The target is a thioredoxin-like protein from Gymnophiona, or possibly one domain of it: MVVREITSEEMFHQVLMMSYGTPVIAIFKASWCGACNSIIPYFHDLSNQFNGFLFLEIDVNKVQVLFDSFGIGLYPTFILFKGGYKRSEFNGADPSRLQAEIENLNNY

The starting binder is a nanobody of 115 residues: QVQLQESGGGLVQAGGSLRLSCAVSGITISTYIMYWYRQAPGKQRELVAIILTSGTTLYADSAKGRFTISRDNTKNTVYLQMDNLKPEDTAVYYCNARSRYGNYWGQGTQVTVSS

Computed backbone of the complex, before any changes:
Amino acid sequence: MVVREITSEEMFHQVLMMSYGTPVIAIFKASWCGACNSIIPYFHDLSNQFNGFLFLEIDVNKVQVLFDSFGIGLYPTFILFKGGYKRSEFNGADPSRLQAEIENLNNY
Amino acid sequence: QVQLQESGGGLVQAGGSLRLSCAVSGITISTYIMYWYRQAPGKQRELVAIILTSGTTLYADSAKGRFTISRDNTKNTVYLQMDNLKPEDTAVYYCNARSRYGNYWGQGTQVTVSS
Repeated sequence: MVVREITSEEMFHQVLMMSYGTPVIAIFKASWCGACNSIIPYFHDLSNQFNGFLFLEIDVNKVQVLFDSFGIGLYPTFILFKGGYKRSEFNGADPSRLQAEIENLNNY
Repeated sequence: QVQLQESGGGLVQAGGSLRLSCAVSGITISTYIMYWYRQAPGKQRELVAIILTSGTTLYADSAKGRFTISRDNTKNTVYLQMDNLKPEDTAVYYCNARSRYGNYWGQGTQVTVSS
């Protein structure tokens, strides 16, 4: 599955609702964020391994309103959704944590 | 103090209709994205319908063609019209308002659809 770039708040909600039955993981990132840039290739690799998930990229420079709405102050931050509802949230560029969180949501 | 108060739930026969209301005080709903969620016994809470600040509406597949979200900005109230109700629609229904300024939930209203 290909990682989708979110370009607006409206697009985010449209994608979330269209993917209602699909678990979703979103990375909240910045282009200037070194930790974000270091984990993004692995995030893309996971998108190919977990075909039943929808992977979203959200850049603060493009969609700051979503960062404000979710209270995001640390980069990268990951939020996981299922049924349109936030299930978990964590921050930091930790590949093992990222995979574990995806596996946990996959088992629900 | 922000309050979201749902009403209009109850017991209805399958095929029937209900109109839920979410009366809001303490914020102006026109600047918030308004959501309806539901939670059936033993299940996780799930999104049912959204009305964006633009007025664009979005629905879960299970609700499309049967449910209609709307708002009346002069009454500061959001509605969910539910038609052709099915037993699987039985749940507590929650109103949610979200923006960059806050995230507020109602207490919920019970909808029970008998077969």

The site spans the target's helical residues E9, E10, H13, Q14, L16, M17, M18, V65, D68, S69 and F70, strand residues K82, Y85 and R87, and loop residues Y20, G83 and G84. The nanobody's CDR1 and CDR2 cover the helix bearing H13, its CDR3 reaches D68, and its framework lies around Y85. Numbering runs sequentially along each chain and follows no antibody scheme. All structures and outcomes here are computed, so real binding may differ.

How does the combination Y35E, L58M and Y59Q alter the interaction with the target? The predicted interaction is diminished. In the starting binder, Y35 of CDR1 hydrogen-bonds to the target's H13, while in CDR2, L58 rests on the target's H13, Q14 and M17, and Y59 only grazes M17. The variant has no reliable modelled position, and the three mutations cannot be judged separately.

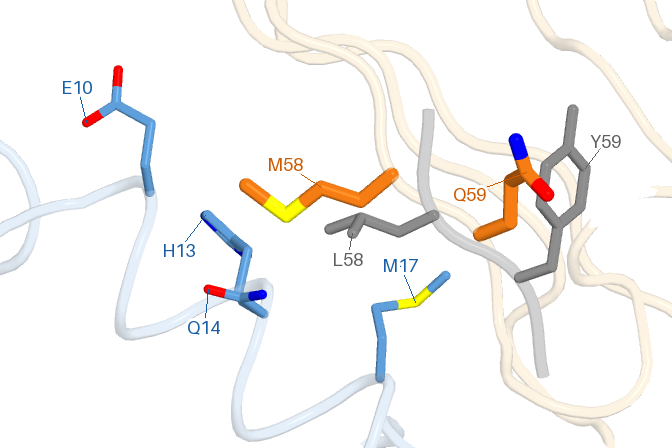
L58M and Y59Q near the target's E10, H13, Q14 and M17, with old side chains gray, new ones orange and target residues blue. Only one of the repeated predictions is pictured each time, with dashes for its possible hydrogen bonds; only those that persist from model to model count as bonds in the text.

Would I33Y, Y35N and L52I together hurt the binder's grip? Yes, they are expected to weaken binding. The binder's I33 in CDR1 lies against the target's E9, and L52 in CDR2 against E10 and H13. This design reshapes both and removes the ring at 35. Any of these could spoil the fit, but the model cannot place the variant well enough to say which.

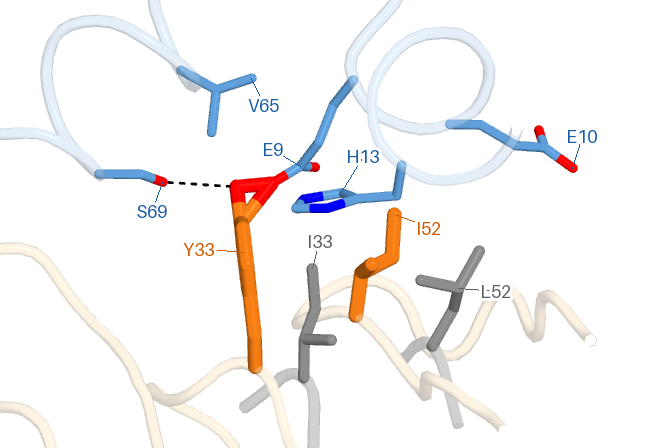
I33Y and L52I beside the target's E9, E10, H13, V65 and S69.

Relative to the start, is a design with I33L, L58F and R98D a tighter or a looser binder? Looser, by prediction. Two packing side chains change shape, and the charge reverses at CDR3's R98, which skims the target's S69 and F70. No dependable complex emerges, so the cause stays open.

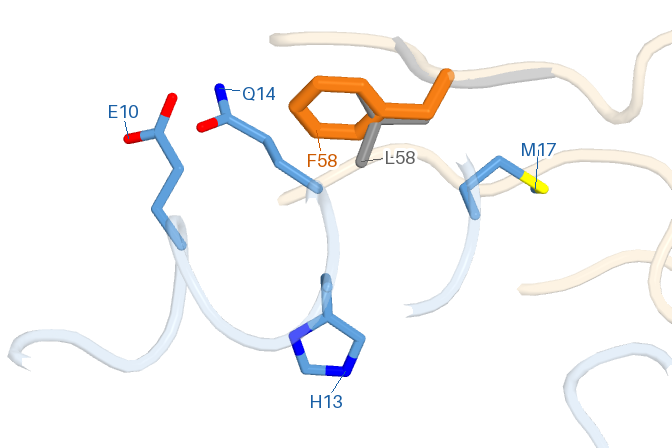
L58F overlaid on the earlier pose, with the target's E10, H13, Q14 and M17.

What does L58E alone do to the interaction? It diminishes it in the model, and the binder's placement becomes uncertain. Leucine offers a nonpolar surface to the target's H13, Q14 and M17, and a carboxylate is probably costly to shield from water there. The starting sequence remains the working design.

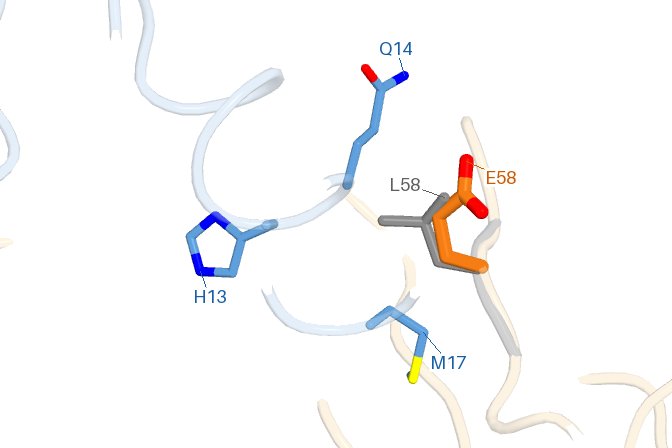
L58E overlaid on the earlier pose, with the target's H13, Q14 and M17.

Would Y59I loosen the binder's hold? No, it is predicted to improve it. Isoleucine, like the tyrosine before it, only brushes the target's M17. In the binder's framework, Q44 gains a hydrogen bond to the target's R87, while A60 loses touch with the target's Y20. The benefit may therefore be indirect, through a small shift in seating. Y59I enters the working design.

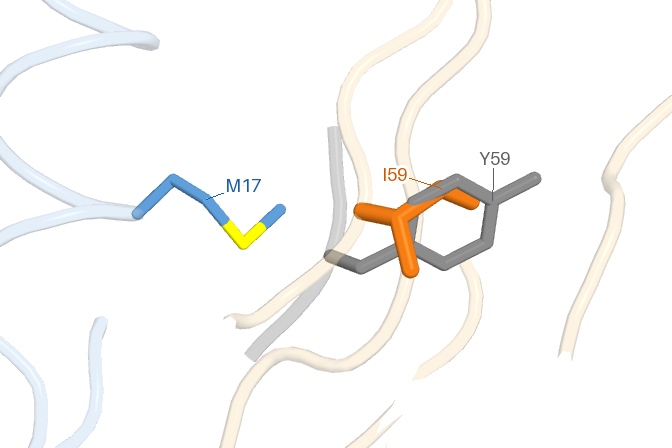
Y59I beside the target's M17.

Compared with this working design, does L52E bind more tightly or more loosely? Much more loosely, the model predicts, and without a settled position. The binder's L52 sits against the target's E10 and H13, with E9 nearby, so glutamate plausibly meets repulsion from an already acidic surface.

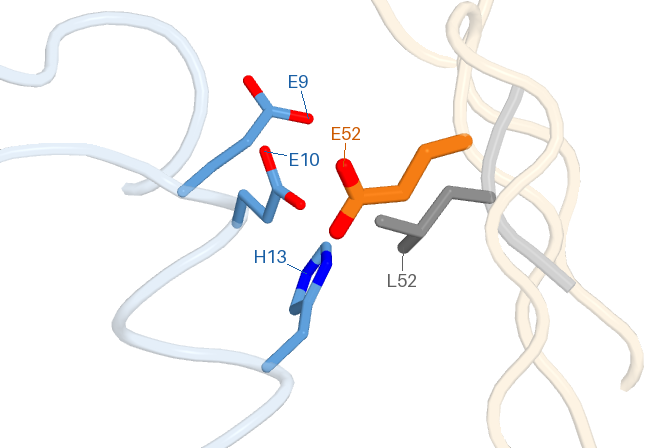
L52E with the target's E9, E10 and H13.

How does Y35F change the interaction? The computed interaction is greatly diminished. The binder's tyrosine both leans on the target's H13 and hydrogen-bonds to it. Phenylalanine lacks only the hydroxyl, yet no trustworthy complex results, which suggests that the hydrogen bond is an important anchor.

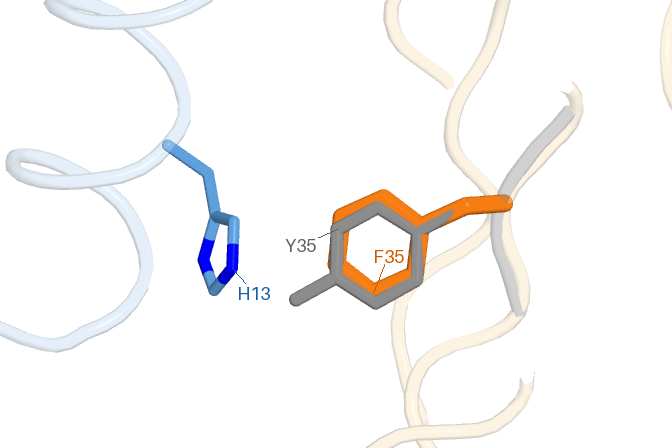
Y35F overlaid on the earlier pose, with the target's H13.

Would L52F hurt the grip? Yes, predicted binding weakens sharply, and the placement is unreliable. Phenylalanine keeps the position nonpolar, but its broad ring may not fit where leucine meets the target's E10 and H13. Taken with L52E, this suggests that both shape and charge matter here.

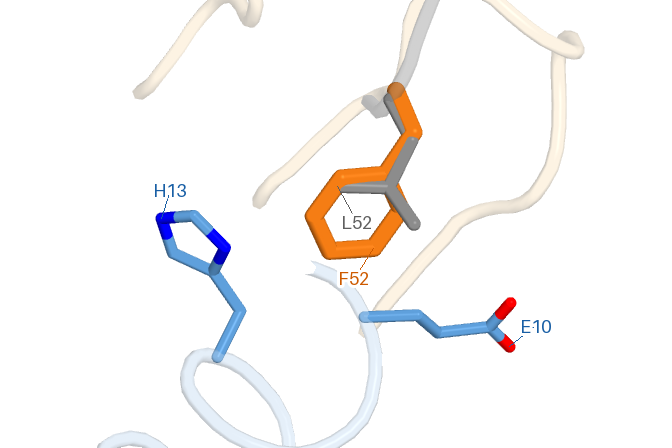
L52F overlaid on the earlier pose, with the target's E10 and H13.

Is the R100K variant a tighter or a looser binder than the working design? Tighter, by prediction. This CDR3 residue contacts the target's D68 before and after, and stays positive. The slimmer lysine may fit more easily, though the unchanged contacts do not explain the gain. R100K is carried forward.

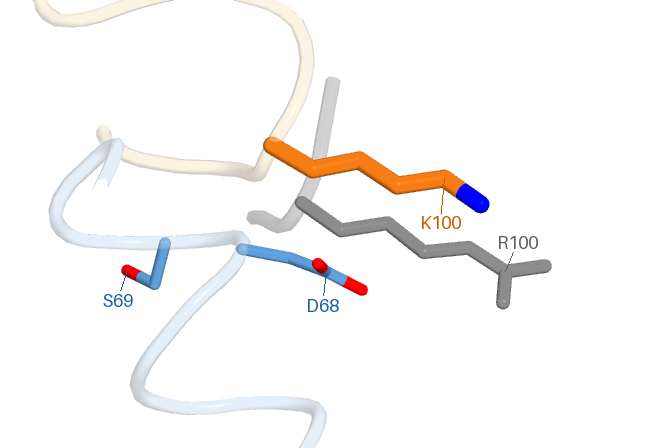
R100K beside the target's D68 and S69.

How does I33L on its own alter the interaction? The modelled interaction is diminished. Leucine still lies against the target's E9, but the framework's Y37 loses a hydrogen bond that, in the working design, it makes to the backbone of the target's G84. Moving a side-chain branch perhaps tilts the binder enough to be felt elsewhere.

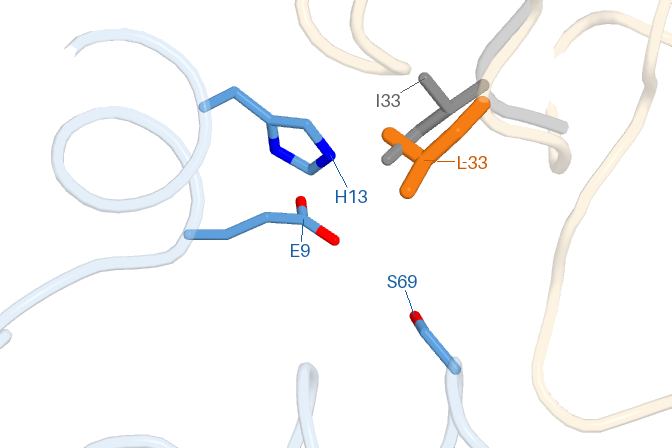
I33L with the target's E9, H13 and S69.

Would I33L combined with L52M and S99T weaken the hold? Yes, severely, according to the prediction. Flexible methionine replaces the leucine facing the target's E10 and H13, and threonine adds a methyl group where CDR3 just reaches the target's S69. With no clear pose, the loss cannot be assigned to one mutation.

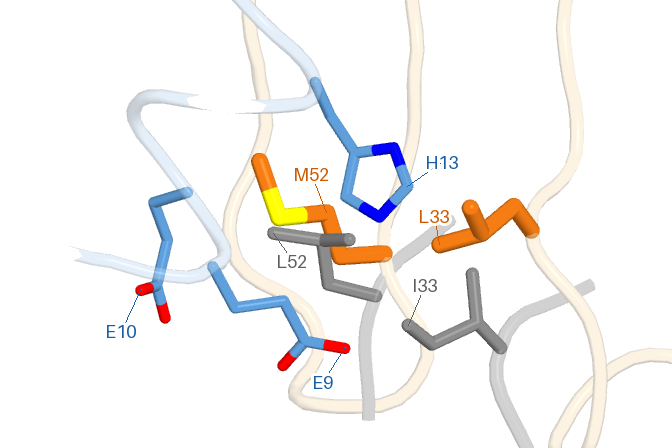
L52M and I33L near the target's E9, E10 and H13.

Does I50H make a tighter or a looser binder than the working design? A far looser one is expected. The binder's I50, in CDR2, nestles against the target's H13 and M17. A flat, polar imidazole probably suits that spot less than an aliphatic chain does, although its own contacts cannot be modelled reliably.

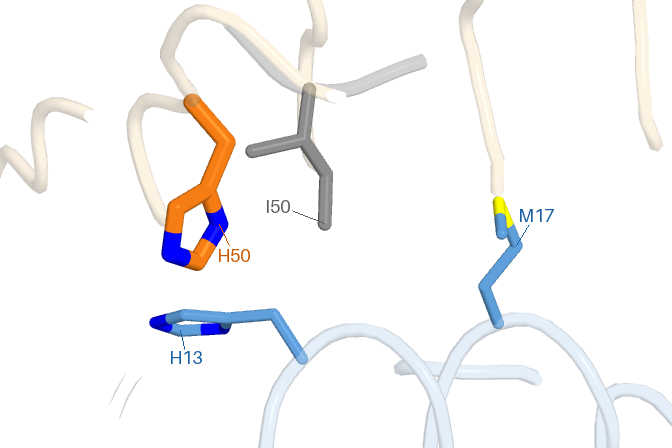
I50H beside the target's H13 and M17.

What does T53R do to the interaction? It enhances it in the model. Threonine at this CDR2 position has no lasting contact with the target, whereas the long, positive arginine forms a salt bridge with the target's E9. The binder's R98 also gains a hydrogen bond to the backbone of the target's S69. The gain likely comes from adding a charge pair without giving up packing, and T53R joins the working design.

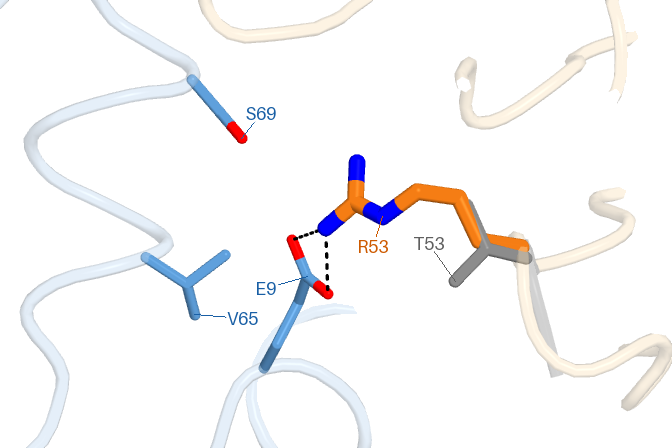
T53R with the target's E9, V65 and S69.

Would L58E hurt the grip on this background? Yes, it is predicted to weaken binding. This time the contacts can be read: glutamate hydrogen-bonds to the target's Q14 and still touches Q14 and M17, but lacks leucine's contact with H13. The binder's R98 also loses its hydrogen bond and packing with the target's S69. The new bond apparently does not repay those losses.

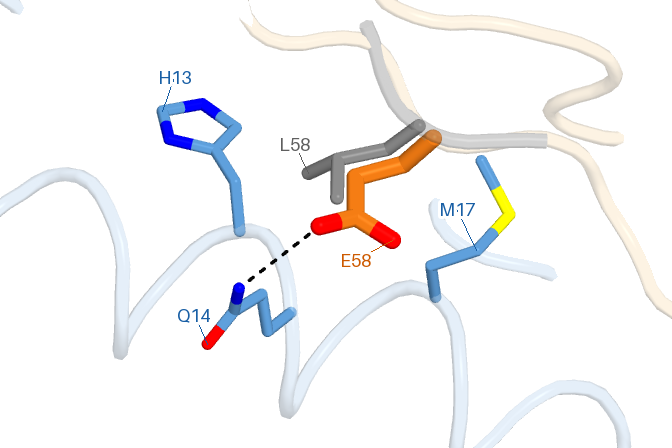
L58E beside the target's H13, Q14 and M17.

Relative to the working design, is I33R tighter or looser? Far looser, by prediction, with no convincing placement. The binder's I33 touches the target's E9, so an opposite charge might seem attractive. But the binder's R53 already pairs with E9, and another arginine may crowd or repel it while sacrificing compact packing.

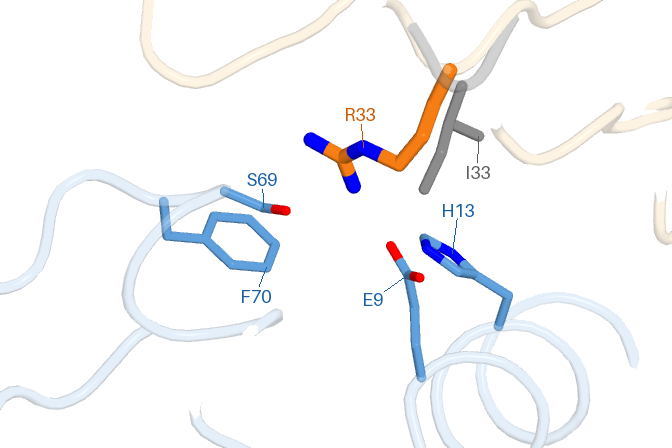
I33R with the target's E9, H13, S69 and F70.

How do I33L, I50V and R98L together alter the interaction? The predicted interaction is enhanced. The binder's L33 reaches the target's H13 as well as E9, and V50 keeps the contacts with H13 and M17. L98 gives up the target's S69 but stays against F70, a natural nonpolar partner. The binder's R53 now hydrogen-bonds to S69, and K100 forms a backbone-to-backbone hydrogen bond with the target's D68, while framework residues Y37 and R45 lose their bonds to the target's G84 and R87. Since I33L alone is unfavorable on an earlier background, its effect may depend on its neighbors, or the other mutations may outweigh it. All three are kept.

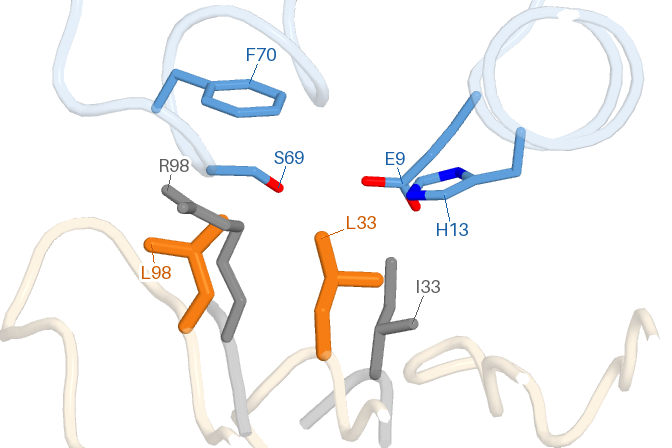
R98L and I33L near the target's E9, H13, S69 and F70.

Would Y35R hurt the binder's hold? Yes, it is expected to weaken binding greatly, and the pose becomes uncertain. Arginine can donate hydrogen bonds, but it presumably cannot reproduce the way tyrosine presents both a ring and a hydroxyl to the target's H13. The binder keeps Y35.

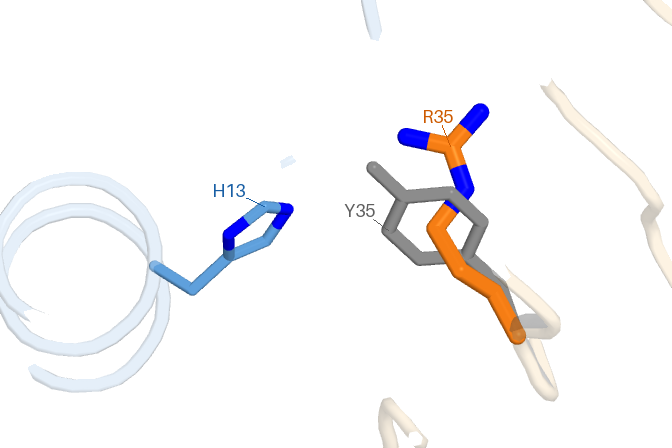
Y35R overlaid on the earlier pose, with the target's H13.

The best design carries I33L, I50V, T53R, Y59I, R98L and R100K, has a confidently modelled interface, and is predicted to bind far better than the start: QVQLQESGGGLVQAGGSLRLSCAVSGITISTYLMYWYRQAPGKQRELVAVILRSGTTLIADSAKGRFTISRDNTKNTVYLQMDNLKPEDTAVYYCNALSKYGNYWGQGTQVTVSS

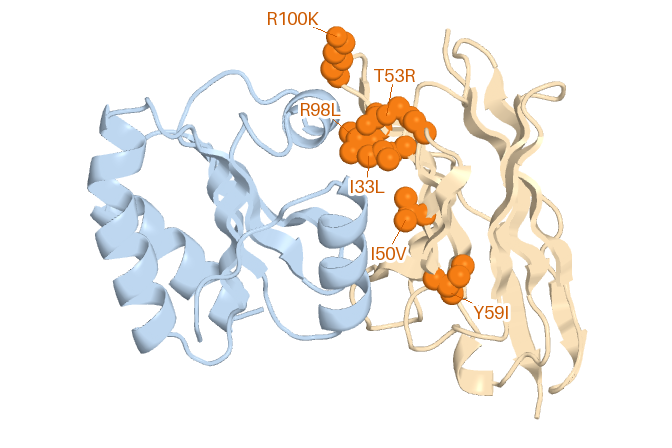
The final complex, with the target pale blue, the binder pale orange and side chains that differ from the start as orange spheres.

What, then, does this target want from a binder? The predictions favor surrounding its H13 with tyrosine at binder position 35 and aliphatic side chains nearby: leucine at 52 and 58, isoleucine or valine at 50, and isoleucine at 33, or leucine in the company of V50 and L98. Around that core, they favor arginine at 53 to pair with the target's E9, lysine at 100 beside its D68, and isoleucine at 59. Leucine at 98 meets the target's F70, though its separate worth is untested. The framework's Y37, R45 and W105 cover the target's Y85, and L47 meets its M17, G83 and G84, but these positions are never varied.

The predictions disfavor replacing the binder's Y35, even with phenylalanine, and placing glutamate at 52 or 58, phenylalanine at 52, histidine at 50 or arginine at 33. New charge appears to serve best at an otherwise idle position within reach of a partner, where it leaves the packing around the target's H13 intact.